# A minibinder for a Bacteroidota ammonia monooxygenase

The surface covered by this binder combined an exposed strand and its adjoining loop, a hydrophobic patch ringed by charges, and an acidic C-terminal stretch. It belonged to a Bacteroidota ammonia monooxygenase, possibly a single domain of it. All structures and shifts in binding here were predicted, never measured.

Target sequence: MTKFHEIKEGVFVFHCPGCNEIHIVDSRWTFNENVNTPTISPSLLVRYRHPKGHSNKNPAPLGYSGEYVEEVCHSFIKDGAIQFLPDCTHKMAGTTVDIPDFETLHPDWKDL

Starting binder, 76 residues: QKPDYFLRNKPPGEEEDEEEELEINYLFYYLNYAKELKEAKKKKGGKMSEKEMLKALIKIMEKKGMDTTGFKKKLQ

In silico complex, binder last:
Amino acid sequence: MTKFHEIKEGVFVFHCPGCNEIHIVDSRWTFNENVNTPTISPSLLVRYRHPKGHSNKNPAPLGYSGEYVEEVCHSFIKDGAIQFLPDCTHKMAGTTVDIPDFETLHPDWKDL
Amino acid sequence: QKPDYFLRNKPPGEEEDEEEELEINYLFYYLNYAKELKEAKKKKGGKMSEKEMLKALIKIMEKKGMDTTGFKKKLQ
Repeated sequence: MTKFHEIKEGVFVFHCPGCNEIHIVDSRWTFNENVNTPTISPSLLVRYRHPKGHSNKNPAPLGYSGEYVEEVCHSFIKDGAIQFLPDCTHKMAGTTVDIPDFETLHPDWKDL
Repeated sequence: QKPDYFLRNKPPGEEEDEEEELEINYLFYYLNYAKELKEAKKKKGGKMSEKEMLKALIKIMEKKGMDTTGFKKKLQ
């Protein structure tokens, strides 16, 4: 079971259970080099914008001119768990959960 | 403005870097559409250059109605 996966030298991915999306960590973070029980420092701050009511799986059409929302996922990753800070915009804000196995959620990543 | 799904992934206190963010977003969508890319690679006999992979990703994203402007610049 592996939580962090190296996709190229010094670049790791994991599945964030708060965002239900892949997050990327690189050499800008200090990493304990344990992909099963990862710890990084400092915190991970991910911000992204999307059209209101739309997502990567239900994208807005090209030329969309409606409202955008910003999502924030701010966390600490320690010993294979992710601690979400209260400023997260998702439902797991202020909670700590175990990071799931990456291959189970993204089975095709390694075939590229 | 066009839809913007860019991830802005950084340690606290660092400035944003547009080229780095574009690369992070390429990796993000590459992994998200890995199944479709795997099938395109298989049809080409199992080998695709990096530019061929980017072109395939752009085509997949366009079929889904997503903005590919930044990735098209990456081809140049």

The binder paired a short strand with target L45 and R47 and laid its first helix across target I7, I22 and L112. Each step modified the best design so far, called the reference, and was compared with it.

## The N-terminal loop, the strand and their neighbors

R8V+F28Y raised computed binding and became the reference. On the strand, valine kept arginine's backbone hydrogen bond to target R47 while removing a positive charge beside it. On the helix, F28 had simply rested against target E21, whereas tyrosine hydrogen-bonded to E21 and N56 and packed on I22. Either change could have supplied the gain.

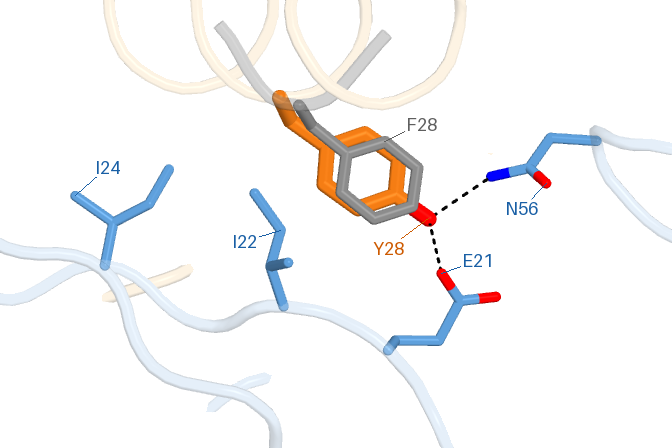
F28Y near target E21, I22 and N56, with the old side chain gray, the new one orange and target residues blue. These views use one predicted model apiece and draw its polar contacts as dashes; the text goes by what most predictions agree on, which may be fewer bonds.

D4Y ranked worse. The loop aspartate had formed a salt bridge with target R49, hydrogen-bonded to Y68 and lain against P51. Tyrosine only grazed the target, and neighboring binder Y5 lost its backbone bond to R49, suggesting that the small acid helped seat the loop.

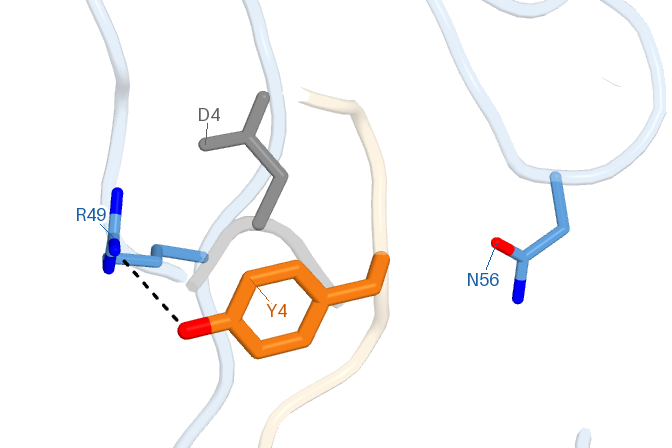
D4Y near target R49 and N56, with the old binder laid onto the new pose.

Y5F+E16D was computed to be unfavorable. Phenylalanine stayed against target H50, P51, S55 and N56 but lost tyrosine's contact with P59 and its hydrogen bond to the A60 backbone. In another binder loop, the shorter D16 gave up glutamate's salt bridge with target R47. Both losses could have mattered.

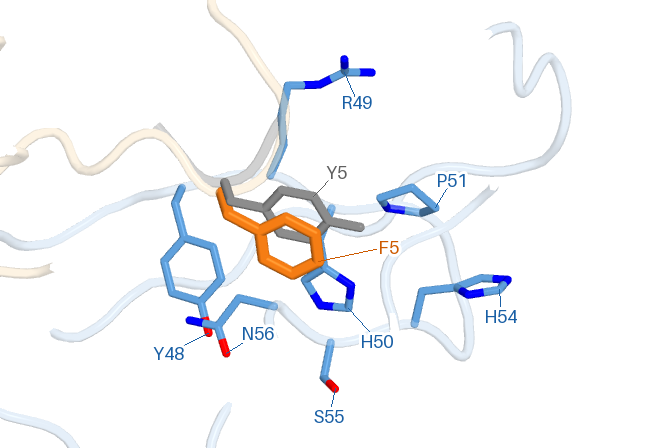
Y5F beside target Y48 to P51 and H54 to N56.

With Y5L+L31M, computed binding fell steeply. Leucine barely reached target R49 and H50, abandoning the loop surface that tyrosine had covered. Methionine on the helix retained contact with target I7, I22 and W109 and added V13, so the missing ring seemed the likelier cause.

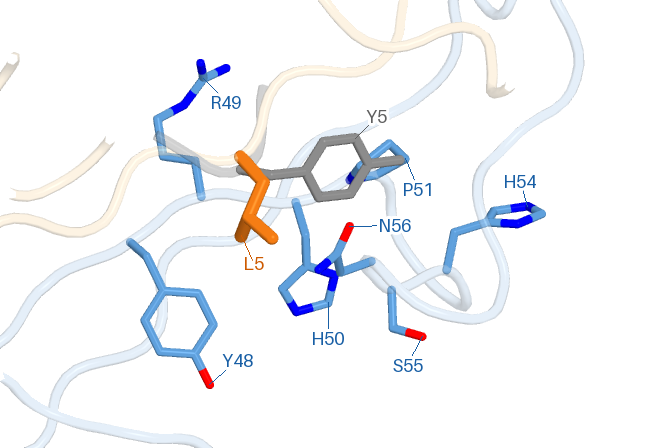
Y5L beside target Y48 to P51 and H54 to N56.

Y5F alone also ranked worse. The ring still met target H50, S55 and N56, but the bonds to the R49 and A60 backbones and the packing on both prolines disappeared. Only a hydroxyl had been removed, so that group probably held the ring in position.

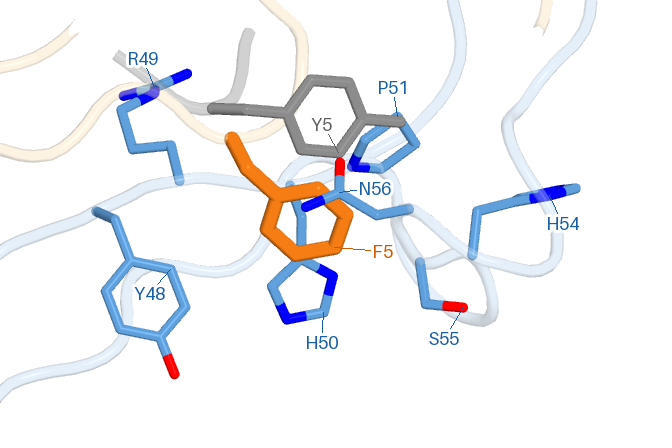
Y5F on its own, near target R49, H50, P51, S55 and N56.

K10R lowered computed binding. Both residues made the strand's backbone bond to target L45, and arginine even avoided lysine's close approach to the like-charged R47. Binder N9 and P12 lost some packing, but the contacts offered no clear explanation.

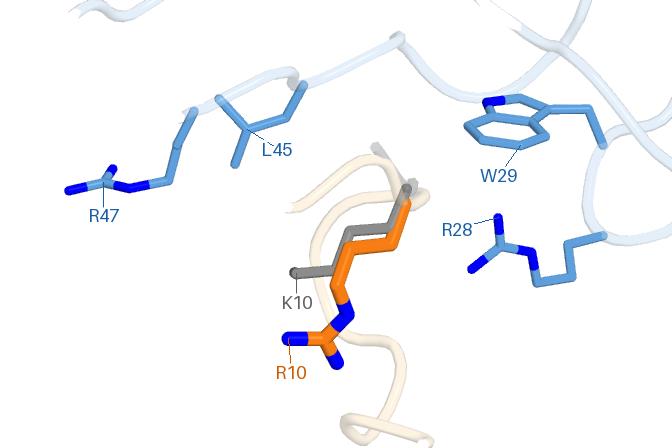
K10R among target R28, W29, L45 and R47.

Y5D+N9L was predicted to be severely damaging, and the binder shifted its pose. Aspartate lost tyrosine's whole hold on the target loop. Leucine merely brushed target V46, where asparagine had packed and had also hydrogen-bonded to I24 and R28. The shift made blame hard to divide.

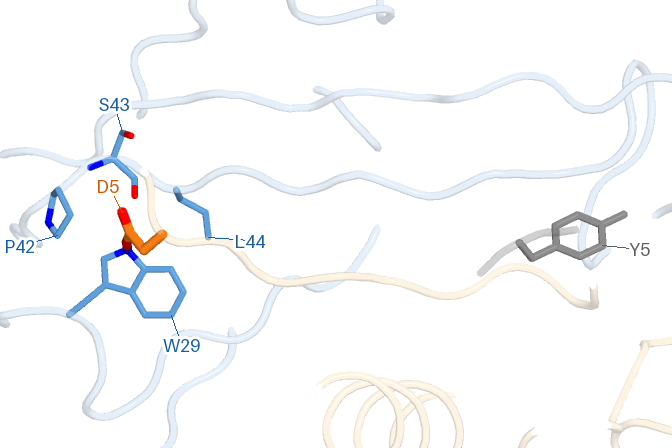
Y5D near target W29 and P42 to L44, with the old binder laid onto the new pose.

## Along the first helix

I24L+N32I ranked below the reference. Leucine at binder position 24 preserved the contact with the target's own I24. Isoleucine at 32, however, could not replace asparagine's hydrogen bond to target K57, which plausibly accounted for the decline.

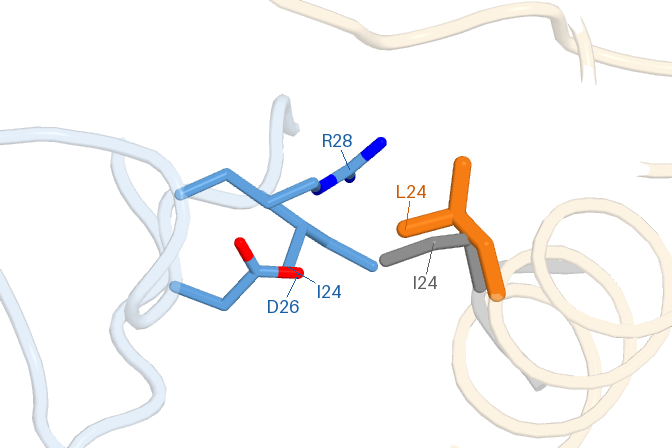
Binder I24L beside target I24, D26 and R28.

L31A was predicted to be tolerated, with about the same rank, and the reference stayed. Alanine lost leucine's reach to target I7 but still touched I22 and W109. A large side chain was apparently not essential on this hydrophobic patch.

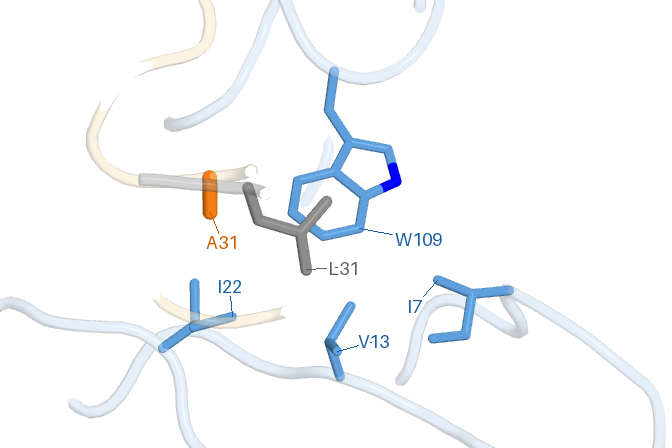
L31A facing target I7, V13, I22 and W109.

Computed binding went down with E16R+Y33F. Arginine replaced the salt-bridge partner of target R47 with a like charge, while phenylalanine lacked the hydroxyl that had bonded to the backbone of target N56. Neither kept a steady contact, and their separate costs were unresolved.

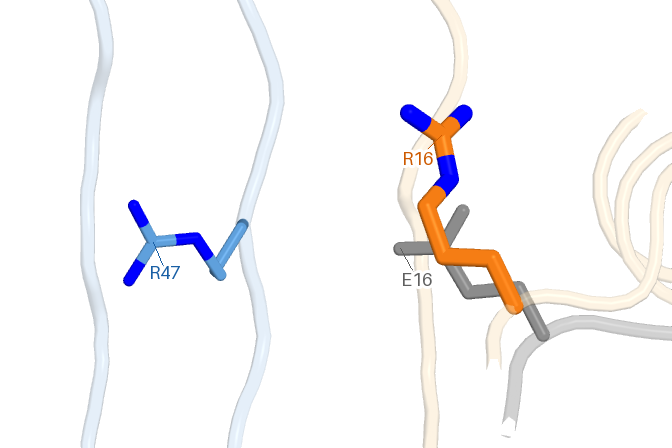
E16R near target R47.

K41R left computed binding essentially unchanged and was not kept. Lysine and arginine alike only skimmed target D111 and L112, consistent with a peripheral site indifferent to which base it held.

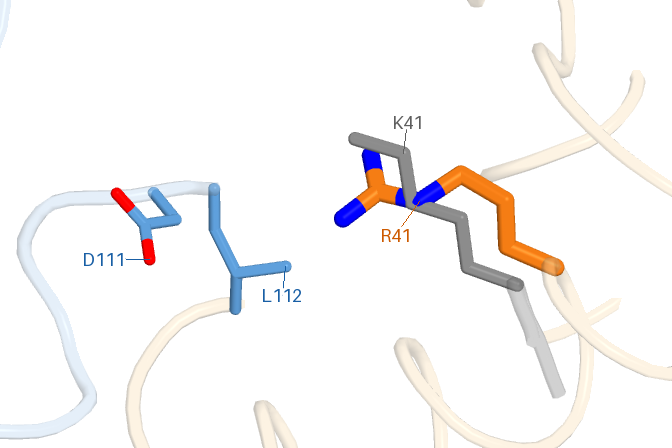
K41R beside target D111 and L112.

## The strand and the helix's charged flanks

N9V ranked better and became the reference. Valine surrendered asparagine's contacts with target I24, including a hydrogen bond, but kept the backbone bond to R28 and the packing on V46. Beta-branched residues favor strands, so valine may have steadied this segment while suiting its nonpolar neighbor.

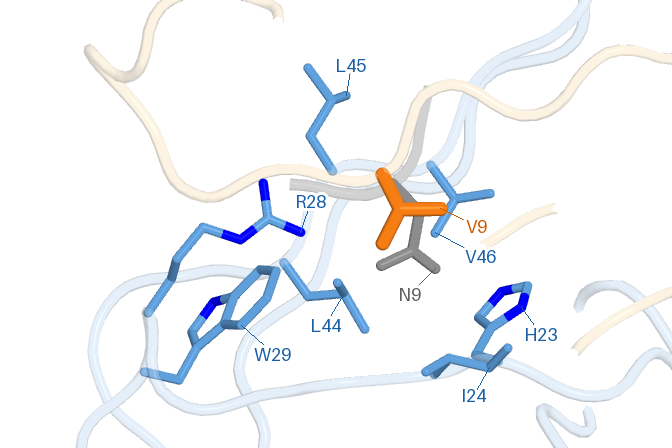
N9V among target I24, R28, W29 and L44 to V46.

K38R+M53F was computed to be unfavorable. Lysine had formed salt bridges with target D108 and D111; arginine kept the former and added a bond to its backbone, but lost the latter. On the second helix, M53's faint touch on target L112 vanished with phenylalanine. Lysine may have fitted the paired acids better, though it was not tested separately.

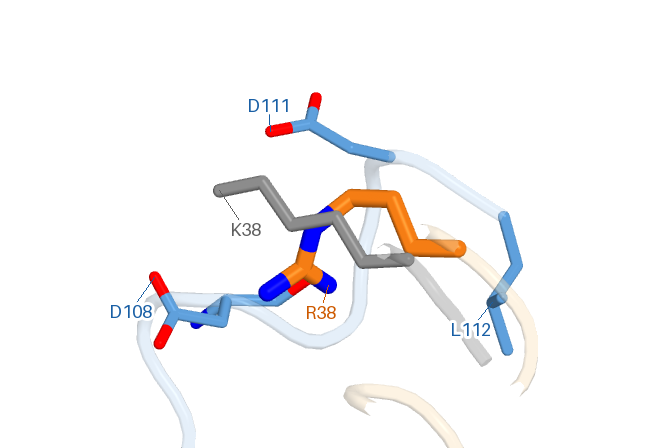
K38R near target D108, D111 and L112.

E20K+Y30L increased computed binding and was carried forward. Glutamate had paired with target R28 but sat near the like-charged D26. Lysine formed a salt bridge with D26 and still lay against R28. Meanwhile, leucine at 30 relinquished most of tyrosine's contact with target L112. The charge reversal was the more evident explanation, although neither change was isolated.

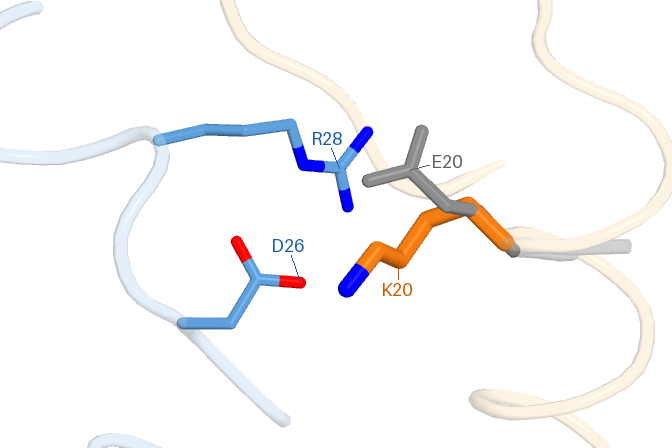
E20K beside target D26 and R28.

L31V+D67R ranked far worse. Valine retained target I22 and W109 but lost L112, and neither loop residue at 67 contacted the target steadily. Given the earlier tolerance of alanine, reduced size seemed an insufficient explanation. Valine's poor fit to helices or the new charge might have contributed.

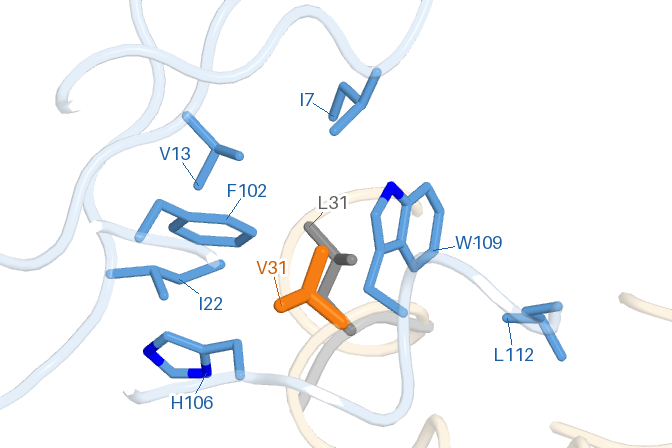
L31V facing target I7, V13, I22, W109 and L112.

## Around target R28 and the binder's loops

K20F+M66L was predicted to be highly damaging, and no binding arrangement could be modelled with confidence. Phenylalanine removed the charge that had paired with target D26, and leucine replaced a loop methionine lying on target N56 and P59. Their new contacts could not be judged.

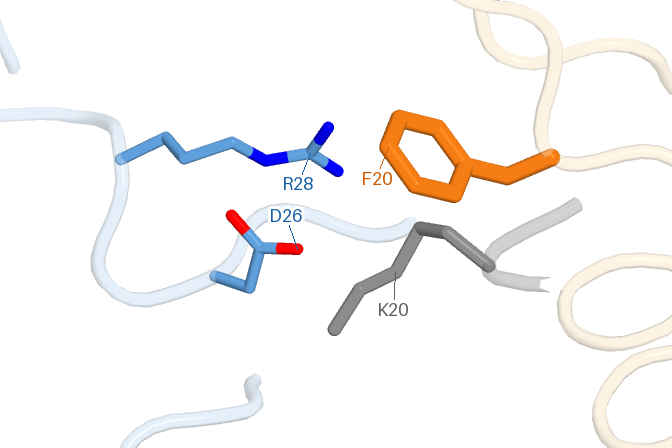
K20F near target D26 and R28.

Computed binding dropped sharply for V9K+L37M, which also lacked a reliable pose. Valine had rested on target V46, and leucine on L112. A long, charged lysine between V46 and the positive R28 was a plausible source of trouble, though methionine could not be cleared.

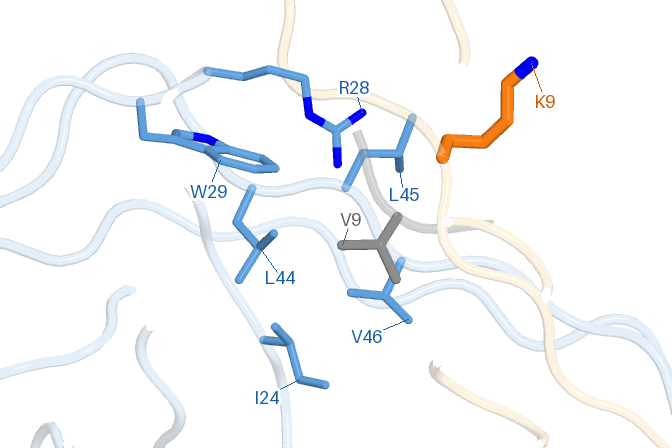
V9K near target I24, R28, W29 and V46, with the variant laid onto the earlier design's pose.

F6E ranked far worse. Both loop residues made only glancing contact around target R47 and Y48, yet binder D4 lost its salt bridge to target R49, and binder N32 its bonds to K57. Direct contacts did not explain this; the ring may have supported the binder's own structure.

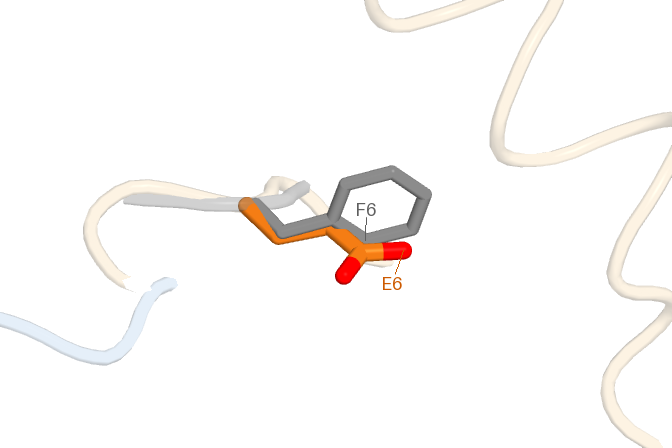
F6E, with no target residue close enough to be drawn.

## The whole interface

The best design carried R8V+N9V+E20K+F28Y+Y30L. Its predicted binding ranked far above the start, with a confidently modelled interface.

Final sequence: QKPDYFLVVKPPGEEEDEEKELEINYLYYLLNYAKELKEAKKKKGGKMSEKEMLKALIKIMEKKGMDTTGFKKKLQ

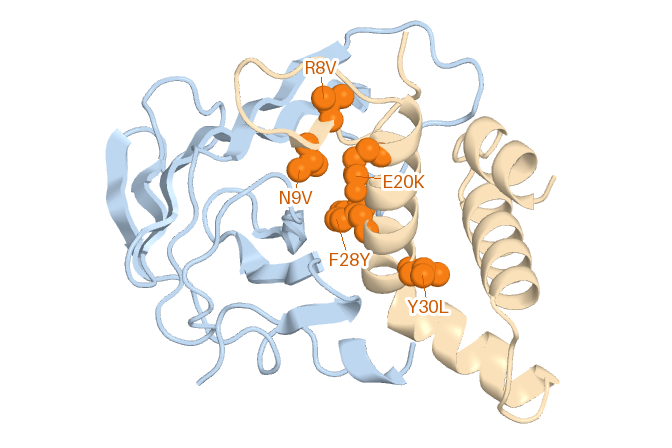
The final complex, with the target pale blue, the binder pale orange and side chains that differ from the start as orange spheres.

The predictions favored a binder loop with aspartate at 4 for target R49, tyrosine at 5 for the surface from H50 to A60, and phenylalanine retained at 6. The strand paired its backbone with target L45 and R47 and did best with valine at 9 and lysine at 10, alongside valine at 8.

On the helix, the favored design placed lysines at 20 and 38 against target D26 and the D108/D111 pair. Binder Y28, N32 and Y33 supplied hydrogen bonds around target E21, N56 and K57, while leucine or alanine at 31 suited the hydrophobic patch. Support for most of these helix choices came from paired changes and was less certain.

The clearest things to avoid, by these predictions, were replacing binder D4 or Y5, putting an acid at 6 and swapping K10 for arginine. Paired changes also cautioned against long side chains at 9, valine at 31, and removing the polar partners at 16, 20, 32 and 33.